# An antibody against the face of a pentapeptide repeat protein

The surface we are looking at belongs to a pentapeptide repeat-containing protein from a Chloroflexota bacterium. The binder, an antibody Fv, covers a row of strands mixing hydrophobic and polar side chains, along with neighboring loops and helices rich in charge. All the structures and binding effects we will discuss are computed, not measured.

The target: MWAHMIATTMLKTIPSDQALKRLSVGKPINTMWVTGLLNLDPLTVSRWLCGEDMRGIYQPIVIRGCYLDALDLARRTFYDRVELVDCRIERARFERAYFYTSLLIEDCVFKGDFSGQQMQSEGPIVFHNTVFTGYVDFSGATLRDDVNFLDVCFYGGTNLLYEMRDHCPERLGREVILRGCRFRSADVPDGLDTVRLGITPFLQSDSGRPES

The starting antibody: VH: QVQLQQSDAELVKPGASVKISCKASGYDFKYHYLHWAKQKPEQGLEWIGYIFPLLDETKYNEKFKGKATLTADKSSSTAYMQLNSLTSEDSAVYFCKRRSRSHWGQGTTLTVSS VL: DIQMTQSPASLSVSVGETVTITCRASENILNQLAWYQQKQGKSPQLLVYAADRLEDGVPSRFSGSGSGTQYSLKINSLQSEDFGSYYCQHEVSPPLTFGGGTRLEIK

Co-folded model of the target and the binder:
């Protein structure tokens, strides 16, 4: 699927502020190179709850077939769906993001790190047919509905399997669904039933690209 | 509030086919696995299979391959189970069930009578 | 396929008694086990997931325990509304088989 993505030099560019105008009226961004930081602050509605500004976004965030220099979802609350489909993303921040309805990441390549520290969800999350070349951090994440990782490759490493473990060391939390996922062997806790859990370990290359 | 509304009871003749529906509301239908189960009178529950509507992916208990076909219509948030070549052994209550939080439909009674 | 053997098949008990229902799996199911209650003519309702986690809204007199191949559901101080059928189900890998059920009758 991703293989049909037009090379970056063939995509028309759009500045992030113009891309935001489409999102502000509930329209998707399609088949563009979004240059600069896609900062969603202009879409936020200030609403204080328990001493915190939720920084809520009520429009759907739908981005398809795009190349993104930087996507910043951090510290915002998304009340409608968030969908990234067939995208190439250089940098992404998801830390402390709150997803009420759903998050879909499908046919994507993340070229830099995925910062998901303390992200939260009430609705389902789906990662499908997606490659992470940077480190994927789920420290402190609280994901309250099904979290699906389907045909996902964690080439840059991840703490996912340590963060999503049950207090029983052989298993993951009930909400975690894995199928066809590749993990670096160093990121797989001892004692997991990798065959039943759909985990395919691999060894880090000696090409001089260690995690640290 | 999550709800799964199943179609009405069916009375059919042997050899026929039937299509049972399960309409979802209160959640985003395409992002959740939906399971089906069979319960005969005075017997336990049998798992039939599931569908994941986002991907149109199905998995069947081998016992029900060829008997049951699971489909979903994302636009109407409705899942379907078609049962073919009905016999009296197919007389049962059939349930749909969402995996997350295990919400169940009310059940659909199928009676296969000659 | 993983077989689930549930016992007893039926029980007659009085309000206030403590009941224990067991499920044995034919292989390790990694605590991925759910318990359901089904009232006559109704659909099943989730009581316990992940072997020992109580679903929201379920009375604390219900509890689950076990590991490996051996699991139990316990009902302390049985109430009149607790009669009905109880089922276990593993959630490890398809087919997601159920136990044979336990019919709980109130004297």

Numbering runs sequentially along each chain, without an antibody numbering scheme. Binder residues are labeled heavy-chain or light-chain; all others are the target's.

At the start, the heavy chain lies across Leu104, Pro124, Val126 and Leu150 and reaches Asp145 and Asp146. Both chains meet Arg174, and the light chain extends to Arg196. Each mutant is built on, and compared with, the best design so far, which we call the incumbent.

## The heavy-chain loops and the strands

Engineered into the starting antibody, heavy-chain Y33N/L55N with light-chain Y49R/A50L is predicted to loosen binding greatly. Heavy-chain Tyr33 and Leu55 normally rest against Ile177 and His128, and light-chain Tyr49 against Arg174. Asparagine offers less packing surface, and the new arginine could repel Arg174. These are only inferences, since the mutant has no dependable modelled placement.

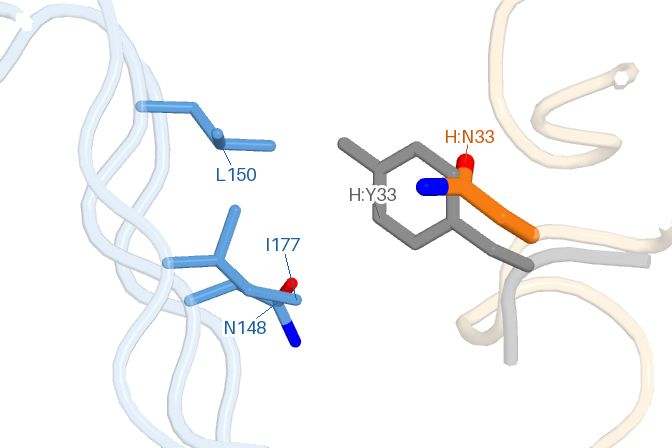
Heavy-chain Y33N, overlaid on the earlier pose near Asn148, Leu150 and Ile177, with the old side chain gray, the new one orange and target residues blue. These views use one predicted model apiece and draw its polar contacts as dashes; only those that persist from model to model count as bonds in the text.

If we introduce heavy-chain K30R/Y31L/R101F, what we see is much tighter predicted binding. Heavy-chain Lys30 only grazes Glu83, whereas arginine forms a salt bridge with it, despite nearby Arg81. Heavy-chain Leu31 gives up tyrosine's hydrogen bond to Glu83 but keeps the hydrophobic patch of Leu104, Pro124 and Val126, while heavy-chain Asp28 picks up Ser102. Heavy-chain Phe101 lies against Asp145 and removes a positive charge from near Arg174. Any of these could contribute, and all three substitutions pass into the new incumbent.

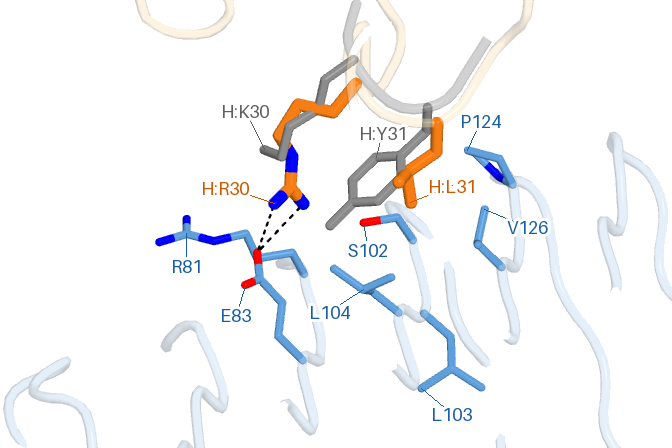
Heavy-chain K30R/Y31L beside target Arg81, Glu83, Leu104, Pro124 and Val126.

The heavy-chain L54M/E57D/S100R mutant is expected to lose a great deal of affinity. Methionine extends from Leu104 to Val126 and His128, and aspartate keeps the salt bridge to Arg179. The new arginine trades serine's hydrogen bond to Asp146 for contacts with Arg174 and Glu175. Meanwhile, heavy-chain Arg99 switches from Asp146 to Glu175, and heavy-chain Leu31 loses Leu104. The contacts do not clearly explain so large a drop.

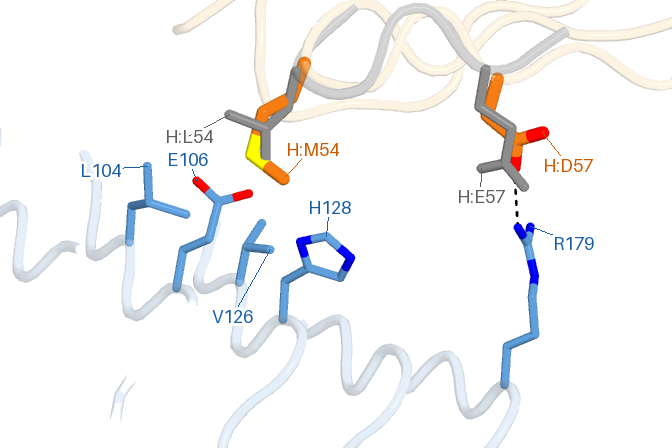
Heavy-chain L54M/E57D near target Leu104, Val126, His128 and Arg179.

Basically, heavy-chain Y33I/S100R with light-chain Y49W pushes predicted binding far downward. In the incumbent, heavy-chain Tyr33 lies against Asn148, heavy-chain Ser100 hydrogen-bonds to Asp146, and light-chain Tyr49 supports Arg174. The mutant finds no reliable pose. S100R has now appeared in two large losses, but never alone.

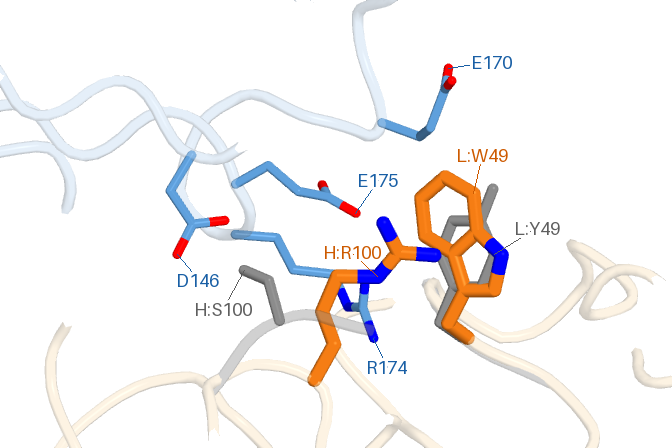
Heavy-chain S100R and light-chain Y49W, overlaid on the earlier pose near target Asp146, Glu170, Arg174 and Glu175.

For the heavy-chain D28Y/L54I/S100H/F101S mutant, predicted affinity falls steeply. The original side chains hydrogen-bond to Ser102 and Asp146 and lean on Leu104 and Asp145. A bulky ring in place of aspartate might fit poorly beside Ser102, but the modelled complex is too uncertain to tell.

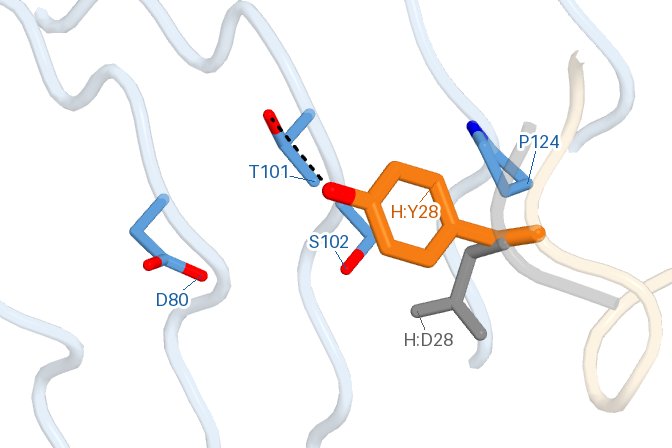
Heavy-chain D28Y near target Asp80, Thr101, Ser102 and Pro124.

## Around Asp145, Asp146 and Arg174

The heavy-chain H32I/L55S/R99V mutant's modelled grip on the target is tighter than before. Isoleucine keeps histidine's packing against Pro124 and Asp146 without its hydrogen bonds, and serine lets go of His128. Valine abandons arginine's polar network, including the Asp146 salt bridge, and simply rests against Arg174. Elsewhere, heavy-chain Arg98 pairs with Asp145, and the heavy-chain Leu31 backbone bonds to Asn148. Burying polar groups costs them their water, so perhaps the old network was worth less than it looked. This mutant becomes the incumbent.

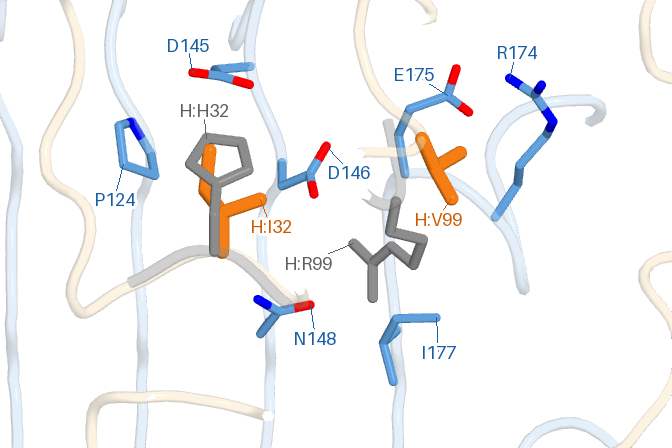
Heavy-chain H32I/R99V among target Pro124, Asp145, Asp146, Asn148 and Arg174.

Engineered into that incumbent, heavy-chain S55L/V99S/S102A with light-chain E91S is predicted to tighten binding. The restored leucine covers His128 again. The other three new side chains only brush the target, and light-chain Glu91's salt bridge to Arg174 disappears. Farther out, light-chain Glu27 and Asn28 regain Arg196, and light-chain Arg53 settles against Pro169. Smaller central side chains may let the edges seat better, though no substitution is isolated. We carry all four forward.

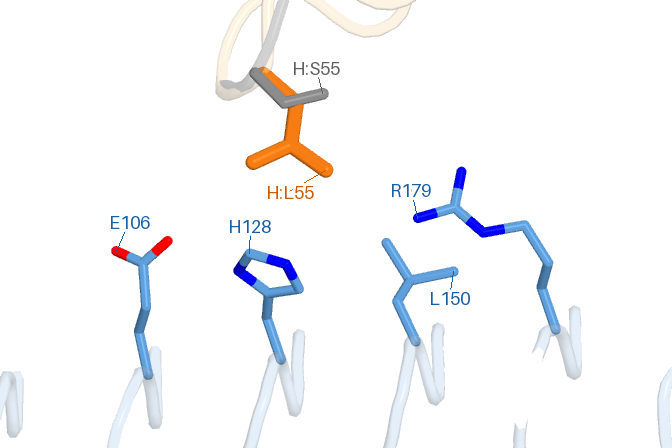
Heavy-chain S55L near target Glu106, His128, Leu150 and Arg179.

If we introduce heavy-chain R98H with light-chain Y49D/E55Q, we see much looser predicted binding. Histidine hardly reaches Asp145, so arginine's salt bridge is gone. At Arg174, glutamine reduces a salt bridge to a hydrogen bond, while aspartate replaces tyrosine's packing with a new salt bridge. That new charge pair apparently cannot make up for what is lost. The incumbent stays.

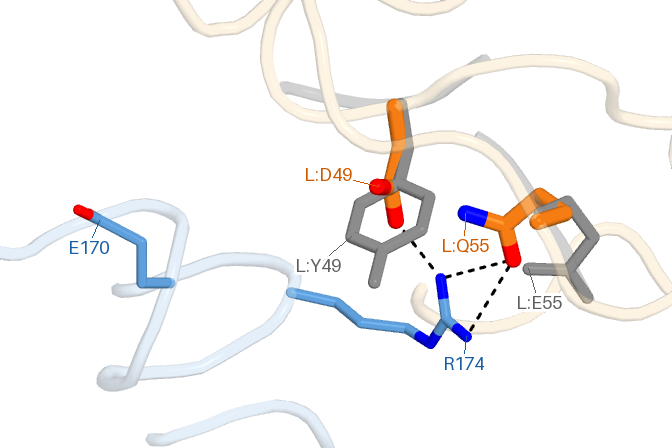
Light-chain Y49D/E55Q beside target Glu170 and Arg174.

## The hydrophobic patch and the charged rim

The mutant combining heavy-chain L31Y/I32Y with light-chain N31K is expected to lose affinity. Heavy-chain Tyr31 keeps the hydrophobic patch and recovers its hydrogen bond to Glu83, and heavy-chain Tyr32 adds one to Asp145. The light-chain lysine, like the asparagine before it, makes no lasting contact. However, heavy-chain Asp28 loses Ser102 and heavy-chain Tyr33 loses Asn148. The larger rings may gain their contacts at their neighbors' expense.

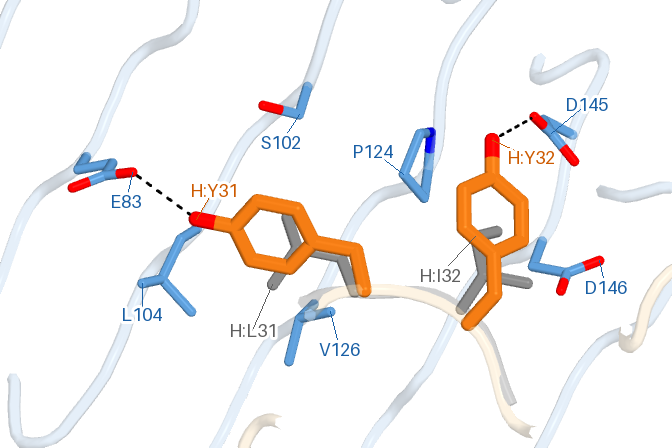
Heavy-chain L31Y/I32Y near target Glu83, Leu104, Pro124, Val126 and Asp145.

Basically, heavy-chain Y33L/L54I/S99K with light-chain R53K pushes predicted binding downward. Heavy-chain Leu33 fails to hold Asn148 and Ile177, heavy-chain Ile54 draws back from Leu104, and heavy-chain Lys99 only skims Arg174. Light-chain Lys53 keeps arginine's charge but neither its packing on Pro169 nor its salt bridge to Glu170. The antibody shifts and loses its bonds to Arg196. Similar chemistry, it seems, does not guarantee a similar fit.

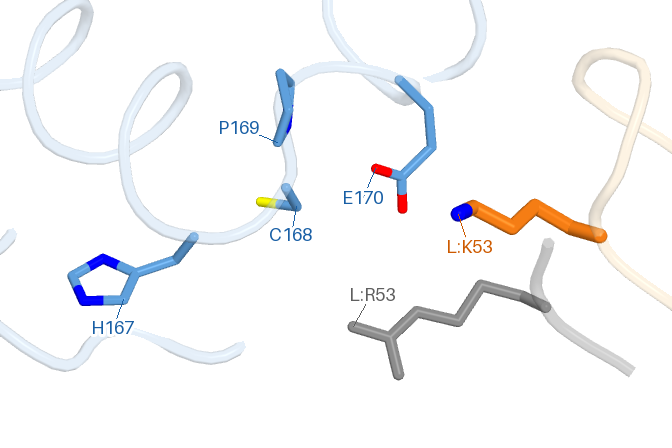
Light-chain R53K near target His167, Cys168, Pro169 and Glu170.

For the heavy-chain R30L/F52N/S99G/S100V mutant, computed affinity falls sharply. Leucine cannot form a salt bridge with Glu83, and asparagine is a poor substitute for the phenyl ring covering Val126 and Leu150. The two serines had little contact to lose, though replacing them could alter the loop. With no convincing pose, these explanations remain tentative.

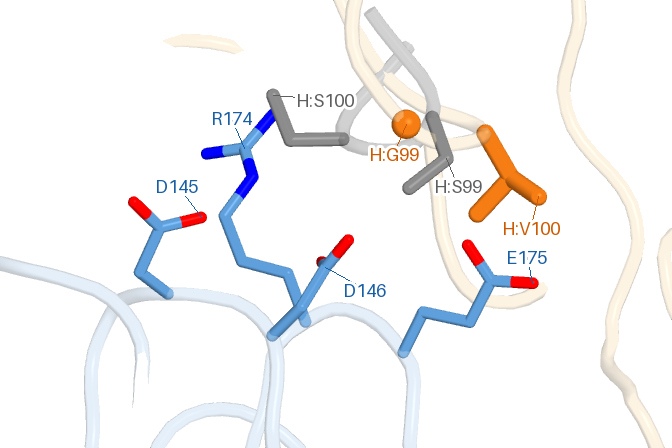
Heavy-chain S99G/S100V, overlaid on the earlier pose near target Asp145, Asp146, Arg174 and Glu175.

With heavy-chain L31I/E57W and light-chain R53Y/E55D, the modelled grip is far looser than before. The incumbent's salt bridges to Arg179 and Glu170 lose their charged partners, and the acid facing Arg174 is shortened. Isoleucine also changes the shape presented to the hydrophobic patch. The mutant's placement is unresolved, so we cannot apportion the loss.

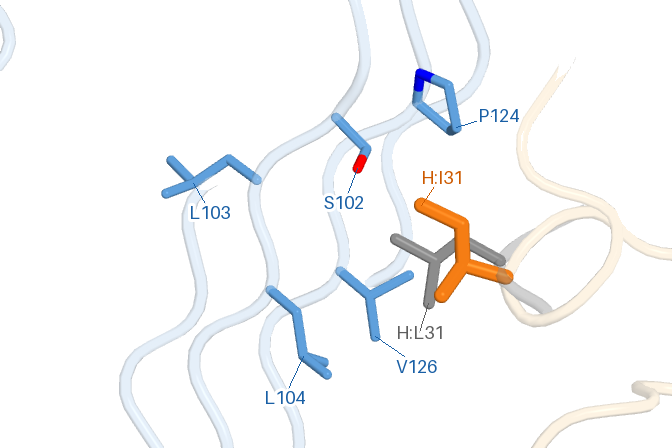
Heavy-chain L31I, overlaid on the earlier pose near target Ser102, Leu104, Pro124 and Val126.

## CDR-H1 and the surface beneath it

Engineered into the incumbent, heavy-chain R30Y/L31K with light-chain Y49F/S91F is predicted to loosen binding severely. The charge that pairs with Glu83 is removed, and a lysine replaces the leucine on the hydrophobic patch. Near Arg174 and Glu175, a tyrosine loses its hydroxyl and a small serine becomes a ring. Burying charge or crowding the center could each be costly, but there is no trustworthy pose to inspect.

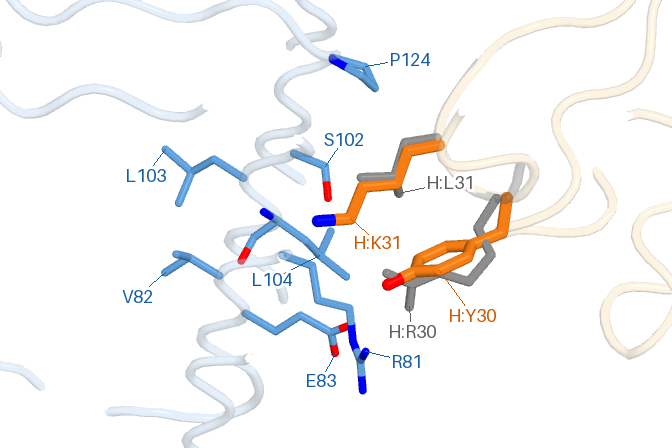
Heavy-chain R30Y/L31K, overlaid on the earlier pose near target Arg81, Glu83, Leu104 and Pro124.

If we introduce heavy-chain Y33Q/S100W with light-chain N28V, we see looser predicted binding. Glutamine hydrogen-bonds to Asn148 but gives up tyrosine's packing there and on Ile177. Tryptophan reaches Glu175, where serine had no steady contact, and bonds to Arg174 through its backbone. Valine preserves the bond to Arg196, which also comes from the backbone. Losing the tyrosine ring is a plausible cause, though not an isolated one.

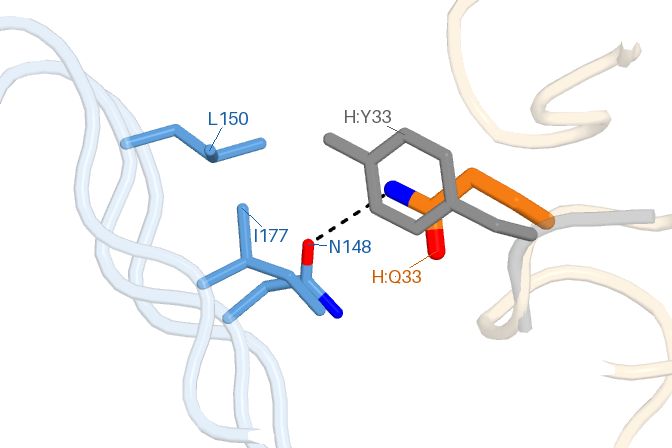
Heavy-chain Y33Q near target Asn148, Leu150 and Ile177.

The mutant carrying heavy-chain D28G/L31Y/L55D and light-chain R53K is expected to lose much of its affinity. Glycine has no side chain to offer Ser102, and aspartate replaces the leucine covering His128 with a charge. L31Y and R53K, which affect the hydrophobic patch and the Glu170 pairing, have both appeared in weaker predictions already. No well-defined complex emerges to separate their effects.

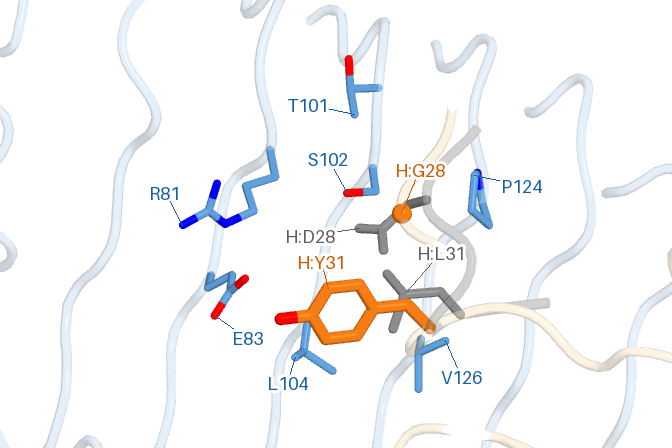
Heavy-chain D28G/L31Y, overlaid on the earlier pose near target Glu83, Ser102, Leu104, Pro124 and Val126.

Basically, heavy-chain D28S/L31F/Y33R with light-chain Y49G pushes computed binding downward. Serine touches Pro124 but drops the hydrogen bond to Ser102, and phenylalanine reaches Ser102 while leaving Val126. Arginine keeps Ile177 and hydrogen-bonds to Asn148, but glycine leaves Arg174 without the tyrosine ring. Heavy-chain Phe52 and Leu54 also lose Val126 and Leu104, which suggests poorer coverage of the hydrophobic patch.

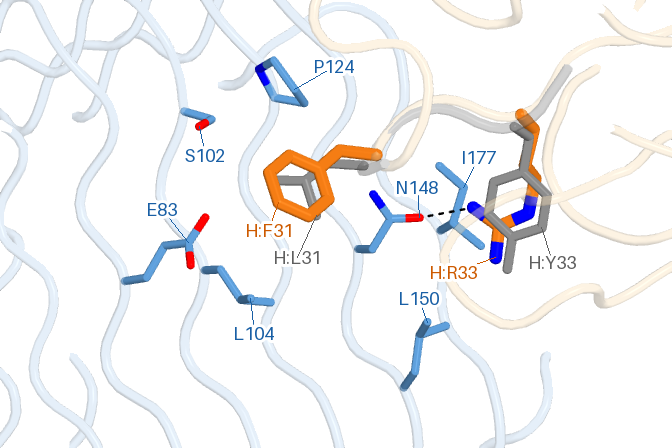
Heavy-chain L31F/Y33R near target Ser102, Leu104, Pro124, Asn148 and Ile177.

## The whole interface

The best design overall carries heavy-chain K30R/Y31L/H32I/R99S/R101F/S102A and light-chain E91S. It is predicted to bind far better than the starting antibody, with a confidently modelled interface.

Its sequence: VH: QVQLQQSDAELVKPGASVKISCKASGYDFRLIYLHWAKQKPEQGLEWIGYIFPLLDETKYNEKFKGKATLTADKSSSTAYMQLNSLTSEDSAVYFCKRSSFAHWGQGTTLTVSS VL: DIQMTQSPASLSVSVGETVTITCRASENILNQLAWYQQKQGKSPQLLVYAADRLEDGVPSRFSGSGSGTQYSLKINSLQSEDFGSYYCQHSVSPPLTFGGGTRLEIK

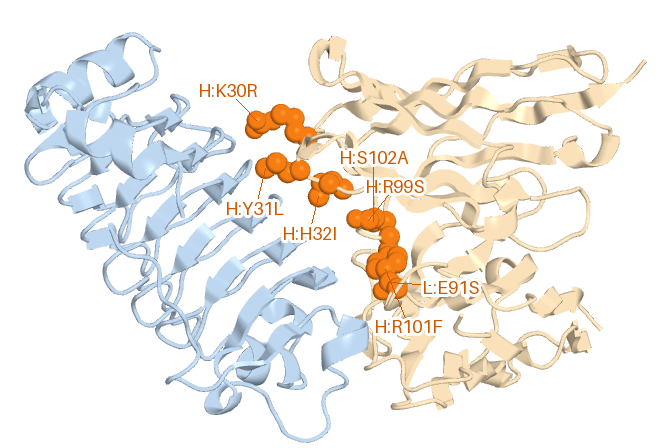
The final complex, with the target pale blue, the binder pale orange and side chains that differ from the start as orange spheres.

So what does this target want? Because substitutions came in groups, the evidence concerns combinations. The predictions favor hydrophobic cover over the strands and adjoining loop: heavy-chain Leu31 on Leu104, Pro124 and Val126, with heavy-chain Ile32 on Pro124, Phe52 on Val126 and Leu150, Leu54 on Leu104, and Leu55 on His128. They favor tyrosines at heavy-chain 33, against Asn148 and Ile177, and light-chain 49, against Arg174. Every mutant replacing either tyrosine has weaker predicted binding.

Around that core, they favor complementary charges. Heavy-chain Arg30, Glu57 and Arg98 meet Glu83, Arg179 and Asp145, while light-chain Glu27, Arg53 and Glu55 meet Arg196, Glu170 and Arg174. Heavy-chain Asp28 supplies a hydrogen bond to Ser102. In the center, they favor small residues at heavy-chain 99, 100 and 102 and light-chain 91, beside heavy-chain Phe101 on Glu175.

The predictions argue against rings or charge at heavy-chain 31, bulk at heavy-chain 100, and stripping charges from the rim. They also caution against adding a hydrogen bond or salt bridge at the cost of the packing around it.